# Shaping a minibinder for a mussel lectin domain

A protein surface built mostly from β-strands poses a mixed chemical problem. Exposed backbone needs hydrogen-bond partners, hydrophobic side chains need cover, and the charges between them need compatible neighbors. Here that surface belongs to a SUEL-type lectin domain-containing protein from Dreissena polymorpha, and the binder is a 76-residue miniprotein.

Target sequence: MNCLLFNTKVIFDADIILCEEKSVTLTCSGAKKIQINWAMYGEDQGARHCTKTNTKTVRCHAENVKETVQNLCENRSSCELKASNAVFGDPCQGVYKYLHVKYTCF

Starting binder: LDIYIDKNGNVYKYDRGPPSTEVVAPIRLRDENGKEVEVFLTRNPLIIPRSALEKGITPRQLREALAIFRAYLRSQ

Computed backbone of the complex, before any changes:
Amino acid sequence: MNCLLFNTKVIFDADIILCEEKSVTLTCSGAKKIQINWAMYGEDQGARHCTKTNTKTVRCHAENVKETVQNLCENRSSCELKASNAVFGDPCQGVYKYLHVKYTCF
Amino acid sequence: LDIYIDKNGNVYKYDRGPPSTEVVAPIRLRDENGKEVEVFLTRNPLIIPRSALEKGITPRQLREALAIFRAYLRSQ
């Protein structure tokens, strides 16, 4: 299958993993824009720096996280994100959580 | 050696591993070949661990990490 999409070598994917209560400005360099590919807020053993105090496997995911992050970030050169229950809801009380965003700069 | 880039752009190398610094966010950066490196955003500095250097962090990966770091510094 030969696809002639411009930028078919969309080559820069990134993950940012933001520990609960931290903030970051998600940014693409140059004139490039953010495309949100995936996002979660909760705990799924994917962020040892954020969740090393959780000693057991806990799986919890807030709802509509990708949509929320898209509303903040999609097609922008930068956006501010905060990994908080106030933004995403609390999917599991008493569990130290993180926001994980996968994105492309196009 | 780990590489530290501070808020003023100064570059430091550490042989003993990074100092204890609260990490704001790990950042994973994939190139067009699927090579993934992980760097660490802190309030100061940006940390490029030895593992990212051994994997061969590219100038593009570094540029994108620096863009996030500089934007973070501006928001402080």
């Amino acid at each position: 299958m030969n696809c002639l999409l411009f930028n078919t070598k969309v080559i820069f994917d990134a993950d940012i993993i933001l520990c609960e209560e931290k903030s970051v400005t998600l940014t693409c360099s140059g004139a490039k824009k953010i495309q949100i590919n995936w996002a979660m807020y909760g705990e799924d053993q994917g962020a040892r720096h954020c969740t090393k105090t959780n000693t057991k496997t806990v799986r919890c995911h807030a709802e509509n996280v990708k949509e929320t992050v898209q509303n903040l970030c999609e097609n922008r050169s930068s956006c501010e994100l905060k990994a908080s229950n106030a933004v995403f809801g609390d999917p599991c009380q008493g569990v130290y959580k993180y926001l994980h965003v996968k994105y492309t700069c196009f | 050696l780990d590489i530290y880039i501070d808020k003023n752009g100064n570059v430091y190398k550490y042989d003993r591993g990074p100092p204890s610094t609260e990490v704001v966010a790990p950042i994973r950066l994939r190139d067009e070949n699927g090579k993934e490196v992980e760097v660490f955003l802190t309030r100061n500095p940006l940390i490029i661990p030895r593992s990212a250097l051994e994997k061969g962090i590219t100038p593009r990966q570094l540029r994108e990490a620096l863009a996030i770091f500089r934007a973070y510094l501006r928001s402080q």

All structures and effects come from computational prediction and scoring, and none is confirmed by experiment. Each step is compared with the parent sequence, the best design up to that point. Substitutions are always in the binder, which initially meets the target mainly through its third strand and second helix.

## Step 1: R to S at position 30

What follows from changing R to S at position 30, in the third strand?

Prediction: The substitution is expected to hurt. R30 pairs its backbone with target D13 and forms a salt bridge with target D15. Serine is too short and uncharged to replace that bridge, a likely cost, although the variant has no reliable pose to confirm it.

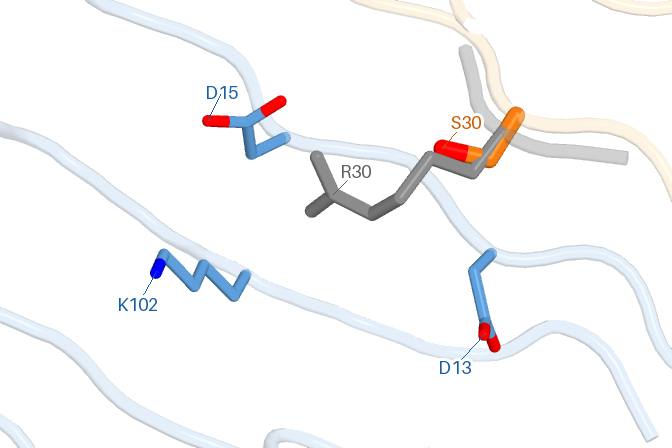
R to S at position 30 near target D13, D15 and K102, with the old side chain gray, the new one orange and target residues blue. Throughout, dashed lines are the polar contacts of just the one model drawn; the text follows the consensus of the predictions, so the two can differ.

## Step 2: I to F at position 68

How does the second helix take I to F at position 68?

Prediction: The variant is inferior by the score. I68 lightly brushes target I16, V24, T25, T27 and Y103. A rigid aromatic ring may not fit among them, but the variant's placement is uncertain.

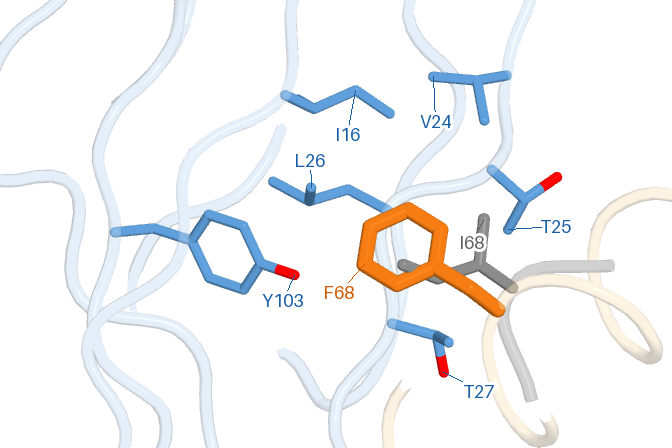
I to F at position 68, with target I16, V24, T25, T27 and Y103.

## Step 3: E to L at position 32 and R to H at position 63

What comes of pairing E to L at loop position 32 with R to H at helix position 63?

Prediction: The pair is computed to be unfavorable. Binder E32 only grazes target I11, and binder R63 grazes target S29. These faint contacts do not explain the loss, and the variant cannot be placed with confidence.

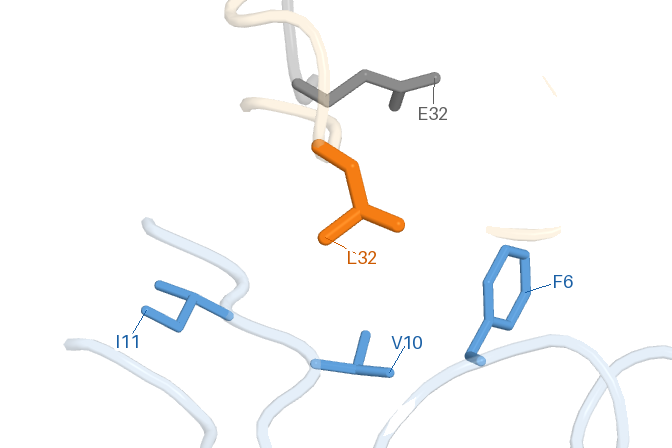
E to L at position 32, with target F6, V10 and I11.

## Step 4: V to K at position 24

Does V to K at position 24 suit the third strand?

Prediction: This substitution is expected to hurt. Binder V24 lies in light contact with target I17, L18, C19, K22 and S23. No dependable pose emerges, but lysine plausibly brings a like charge near target K22 while giving up valine's preference for strands.

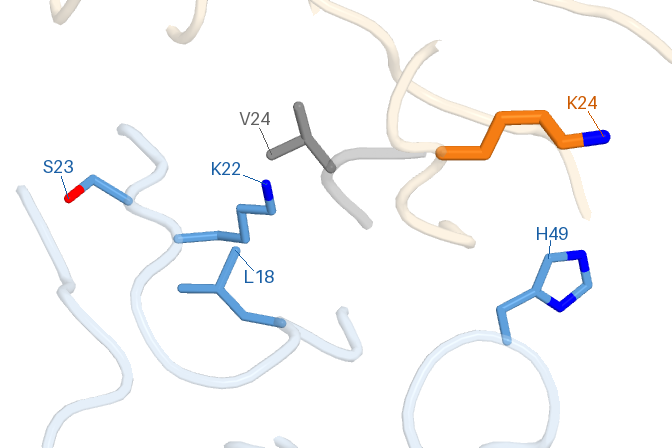
V to K at position 24, overlaid on the parent's pose, with target L18, K22, S23 and H49.

## Step 5: R to G at position 60 and A to V at position 65

What happens in the second helix with R to G at position 60 and A to V at position 65?

Prediction: The pair is far superior by the score and becomes the parent sequence. R60 rests against target F12 but holds its positive charge near target K32, whereas G60 makes no lasting contact. Unlike the alanine, V65 just reaches target F12. Binder E64 gains a salt bridge with target K32, while binder A25 loses target L18. Relief of repulsion is a reasonable explanation, though neither substitution is tested alone.

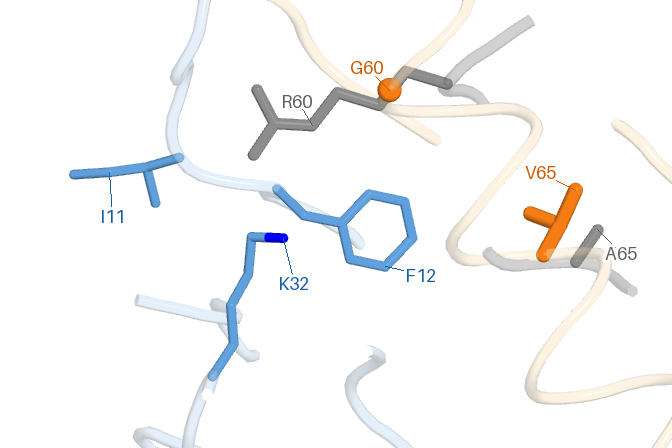
R to G at position 60 and A to V at position 65, with target I11, F12 and K32.

## Step 6: A to E at position 67

What is the effect of A to E at position 67, in the same helix?

Prediction: It is computed to be unfavorable. A67 skims target T27 and S29, and glutamate presses more closely against S29. The added contact does not account for the decline.

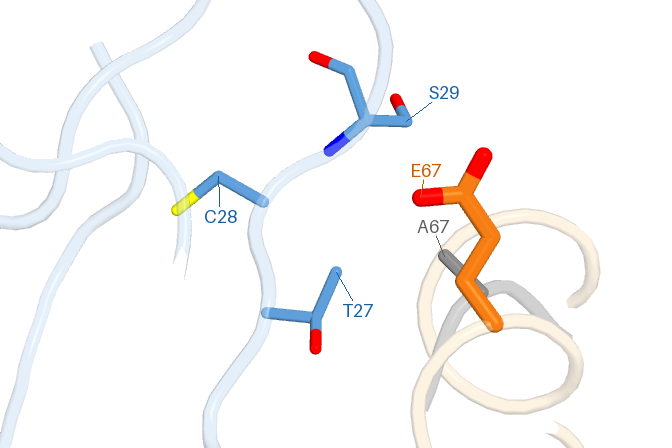
A to E at position 67, with target T27, C28 and S29.

## Step 7: A to Q at position 67 and I to R at position 68

How does the helix fare with A to Q at position 67 and I to R at position 68?

Prediction: The combination is expected to hurt greatly, and its pose is unreliable. In the parent, binder I68 sits loosely against target V24, T25, T27 and Y103, with binder A67 near T27 and S29. Burying arginine's charge on this uncharged patch could be costly, but glutamine's share is unknown.

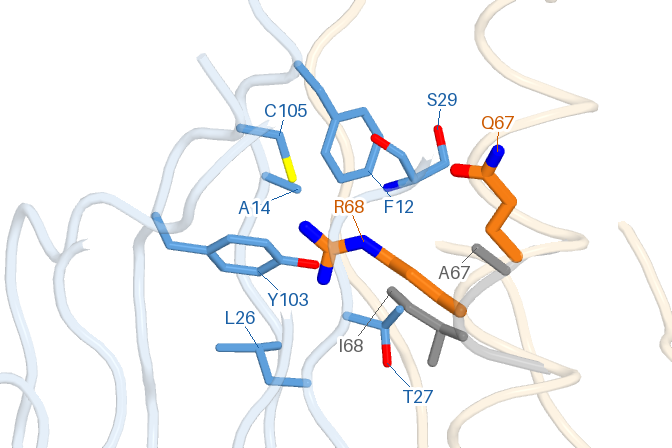
I to R at position 68 and A to Q at position 67, overlaid on the parent's pose, with target F12, T27, S29 and Y103.

## Step 8: S to R at position 75

What does S to R at position 75 do near the binder's C-terminus?

Prediction: The score is essentially unchanged, and serine stays. S75 has no persistent target contact, while arginine forms a salt bridge with target E80. At the rim of an interface, competition from water may leave such a bridge worth little.

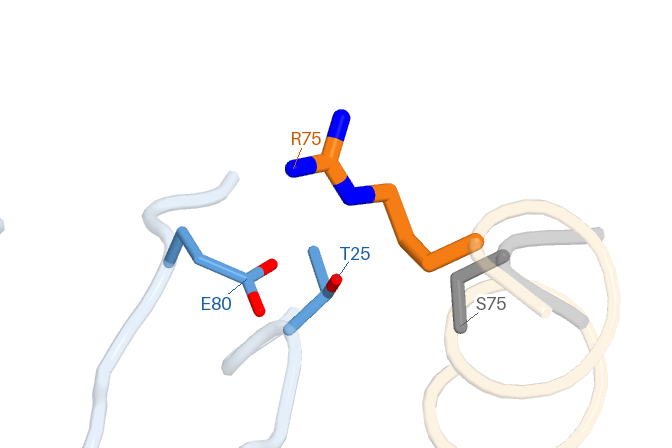
S to R at position 75, with target T25 and E80.

## Step 9: R to N at position 30

How does R to N at position 30 compare with the parent?

Prediction: It is far inferior by the score. In this parent, R30 bridges to target D13 and D15 and contacts A14, despite lying near the positive target K102. Asparagine keeps only the backbone hydrogen bond to D13, and binder F40 newly meets target H49. Together with the serine result, this suggests that the aspartates call for a long, positive side chain.

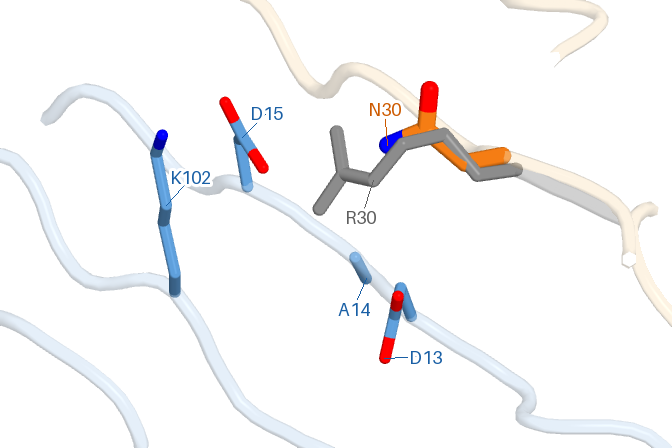
R to N at position 30, with target D13, A14, D15 and K102.

## Step 10: A to G at position 25

What results from A to G at position 25, within the third strand?

Prediction: The substitution is computed to be strongly unfavorable, with no trustworthy pose. Binder A25 nestles against target I16. Glycine removes that methyl group and frees the backbone, which could weaken both the packing and the strand.

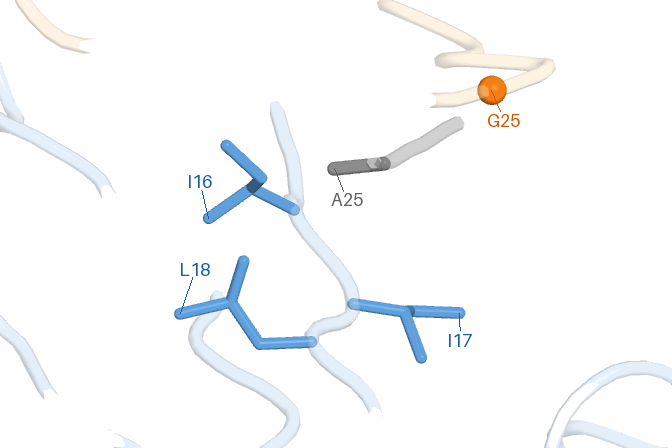
A to G at position 25, overlaid on the parent's pose, with target I16, I17 and L18.

## Step 11: L to E at position 29 and L to R at position 41

What do L to E at position 29 and L to R at position 41 do to the third and fourth strands?

Prediction: Together they are expected to hurt severely. Binder L29 leans on target F12, and binder L41 marginally touches target V24. Charges are poor partners for these hydrophobic groups and might also disturb the binder's fold. The pose is uncertain, and the two effects cannot be separated.

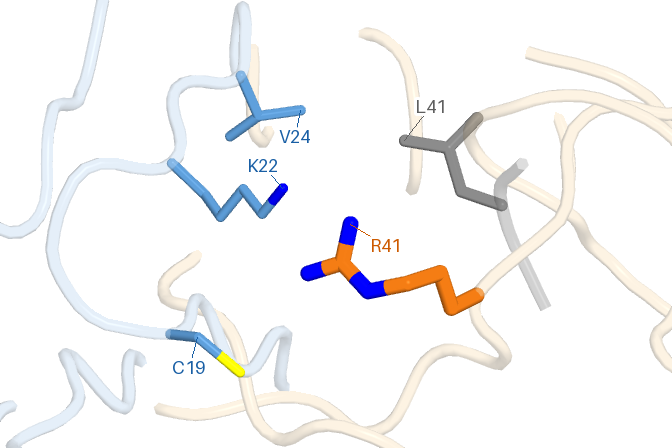
L to R at position 41, overlaid on the parent's pose, with target C19, K22 and V24.

## Step 12: P to I at position 26

How does the third strand respond to P to I at position 26?

Prediction: The change is computed to be strongly favorable and is carried forward. Both residues lie against target I17 and H49, but isoleucine adds a backbone hydrogen bond to I17 that this parent lacks. Binder V24 now pairs with the backbone of target C19 and contacts K22, and binder A25 regains target L18. Further along, binder L29 loses target F12, and binder R30 loses target A14 and its bridge to D13. Isoleucine favors strands and has the backbone NH that proline lacks, which probably lets the pairing extend.

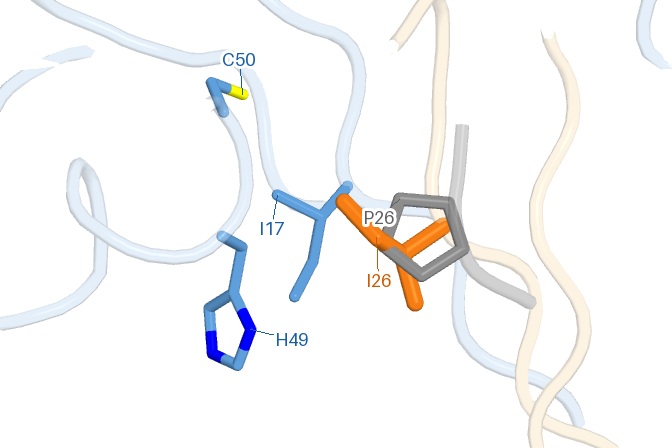
P to I at position 26, with target I17, H49 and C50.

## Step 13: A to I at position 67

What does A to I at position 67 bring to the helix?

Prediction: The effect is computed to be neutral, so alanine remains. Isoleucine adds target T27 to the existing contact with S29. However, binder Q61 loses target F12, binder R63 loses target S29, and binder E64 loses its bridge to target K32. The gains and losses may cancel.

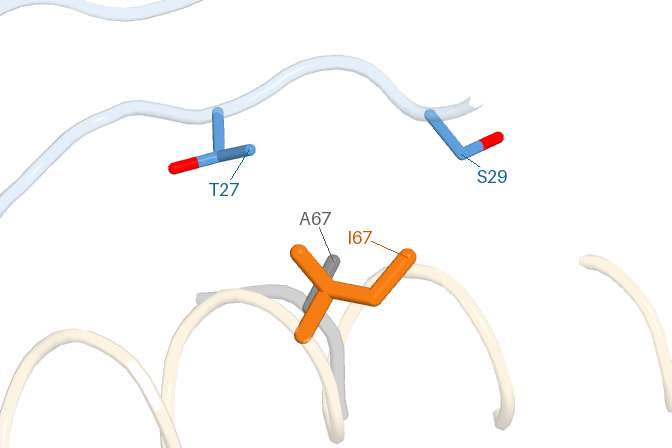
A to I at position 67, with target T27 and S29.

## Step 14: E to F at position 22

What follows from E to F at position 22, in the loop before the third strand?

Prediction: The variant is level with the parent by the score and is not kept. Binder E22 forms a salt bridge with target K22, while phenylalanine finds no stable partner. Binder F40 gains target H49, and binder A67 loses target S29. The bridge appears dispensable.

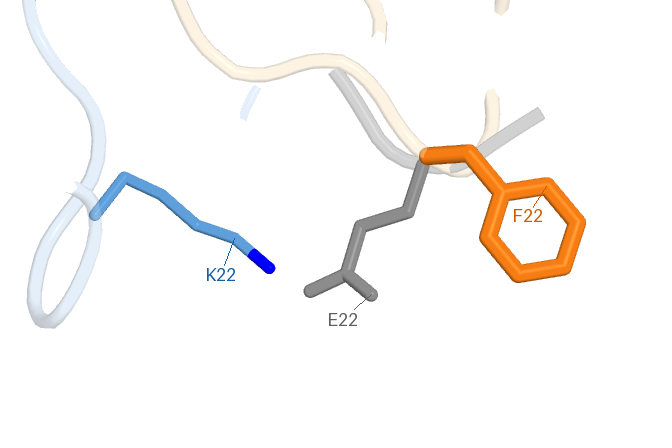
E to F at position 22, with target K22.

## Step 15: R to P at position 43

What is the effect of R to P at loop position 43?

Prediction: It is expected to help, and it joins the parent sequence. Neither residue holds a contact with the target. Elsewhere, binder R28 gains a bridge to target D15, binder R30 recovers its bridge to D13, and binder L29 returns to target F12, while binder R63 and A67 ease away from target S29. Proline may stiffen the loop and indirectly settle the pairing strand.

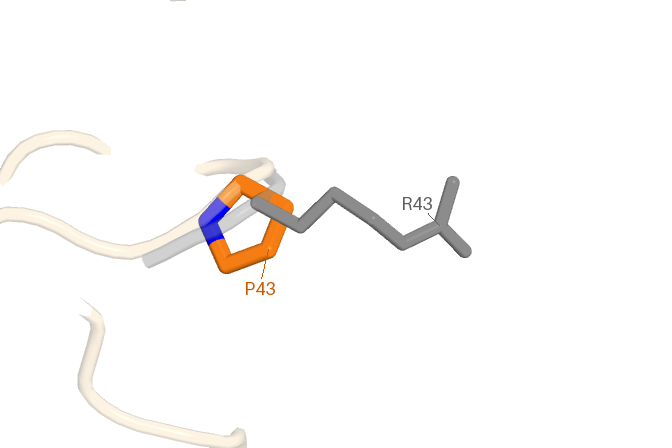
R to P at position 43, with no target residue close enough to draw.

## Step 16: E to Q at position 38

How does E to Q at position 38 affect the fourth strand?

Prediction: The variant is inferior by the score. Binder E38 grazes target H49, and glutamine gives up that contact. Binder R28 loses its bridge to target D15, although binder R30 also moves clear of target K102. The negative charge perhaps helps orient the binder's nearby arginines.

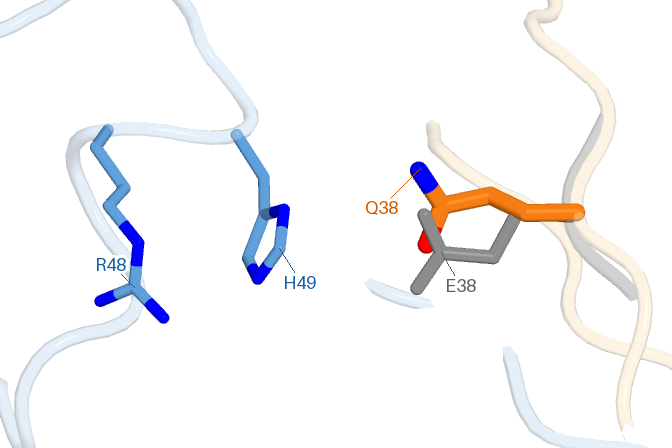
E to Q at position 38, with target R48 and H49.

## Step 17: A to E at position 67

What does A to E at position 67 do in the current parent?

Prediction: It is expected to make little difference, and alanine is retained. As in step 6, glutamate turns light contact with target T27 and S29 into firmer contact with S29. The earlier penalty is absent, so the effect seems to depend on the surrounding sequence.

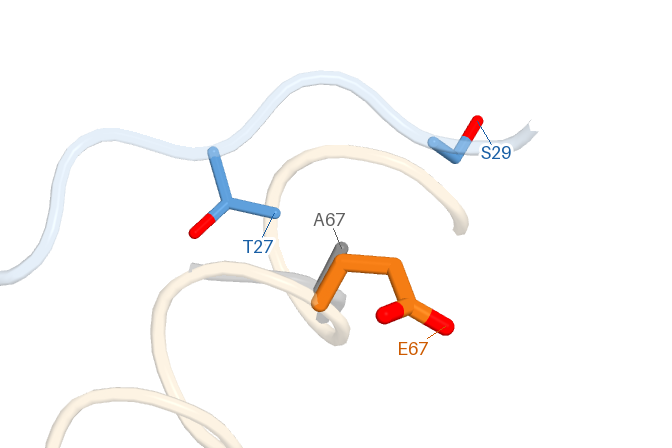
A to E at position 67, with target T27 and S29.

## What the target wants

The best design combines P to I at position 26, R to P at position 43, R to G at position 60 and A to V at position 65. It is far superior to the start by the score, and its interface is predicted with confidence.

Final binder: LDIYIDKNGNVYKYDRGPPSTEVVAIIRLRDENGKEVEVFLTPNPLIIPRSALEKGITPGQLREVLAIFRAYLRSQ

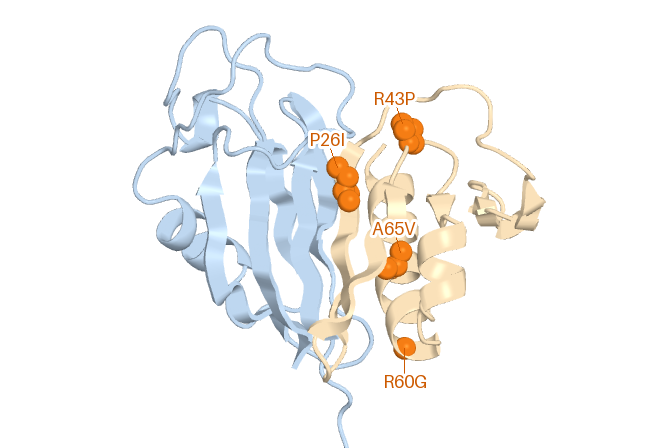
The final complex, with the target pale blue, the binder pale orange and side chains that differ from the start as orange spheres.

The predictions favor a regular binder strand whose positions 24, 26, 28 and 30 hydrogen-bond to the backbone of target C19, I17, D15 and D13. Binder positions 24 to 27 and 29 suit hydrophobic side chains, which cover target I16, I17, L18 and F12. Long, positive side chains at binder 28 and 30 complement the target's aspartates, apparently supported by an acid at binder 38.

On the helix, the predictions favor binder E64 meeting target S29 and K32, glycine at 60 together with valine at 65, and isoleucine at 68. Proline at 43 helps from outside the interface.

They disfavor short, neutral residues at binder 30, lysine at 24, glycine at 25, proline at 26 and phenylalanine at 68. Charges facing hydrophobic patches and a positive charge beside target K32 also look unfavorable, though that evidence comes from paired substitutions. Extra bulk at binder 67 and peripheral salt bridges at 22 or 75 bring no clear computed gain.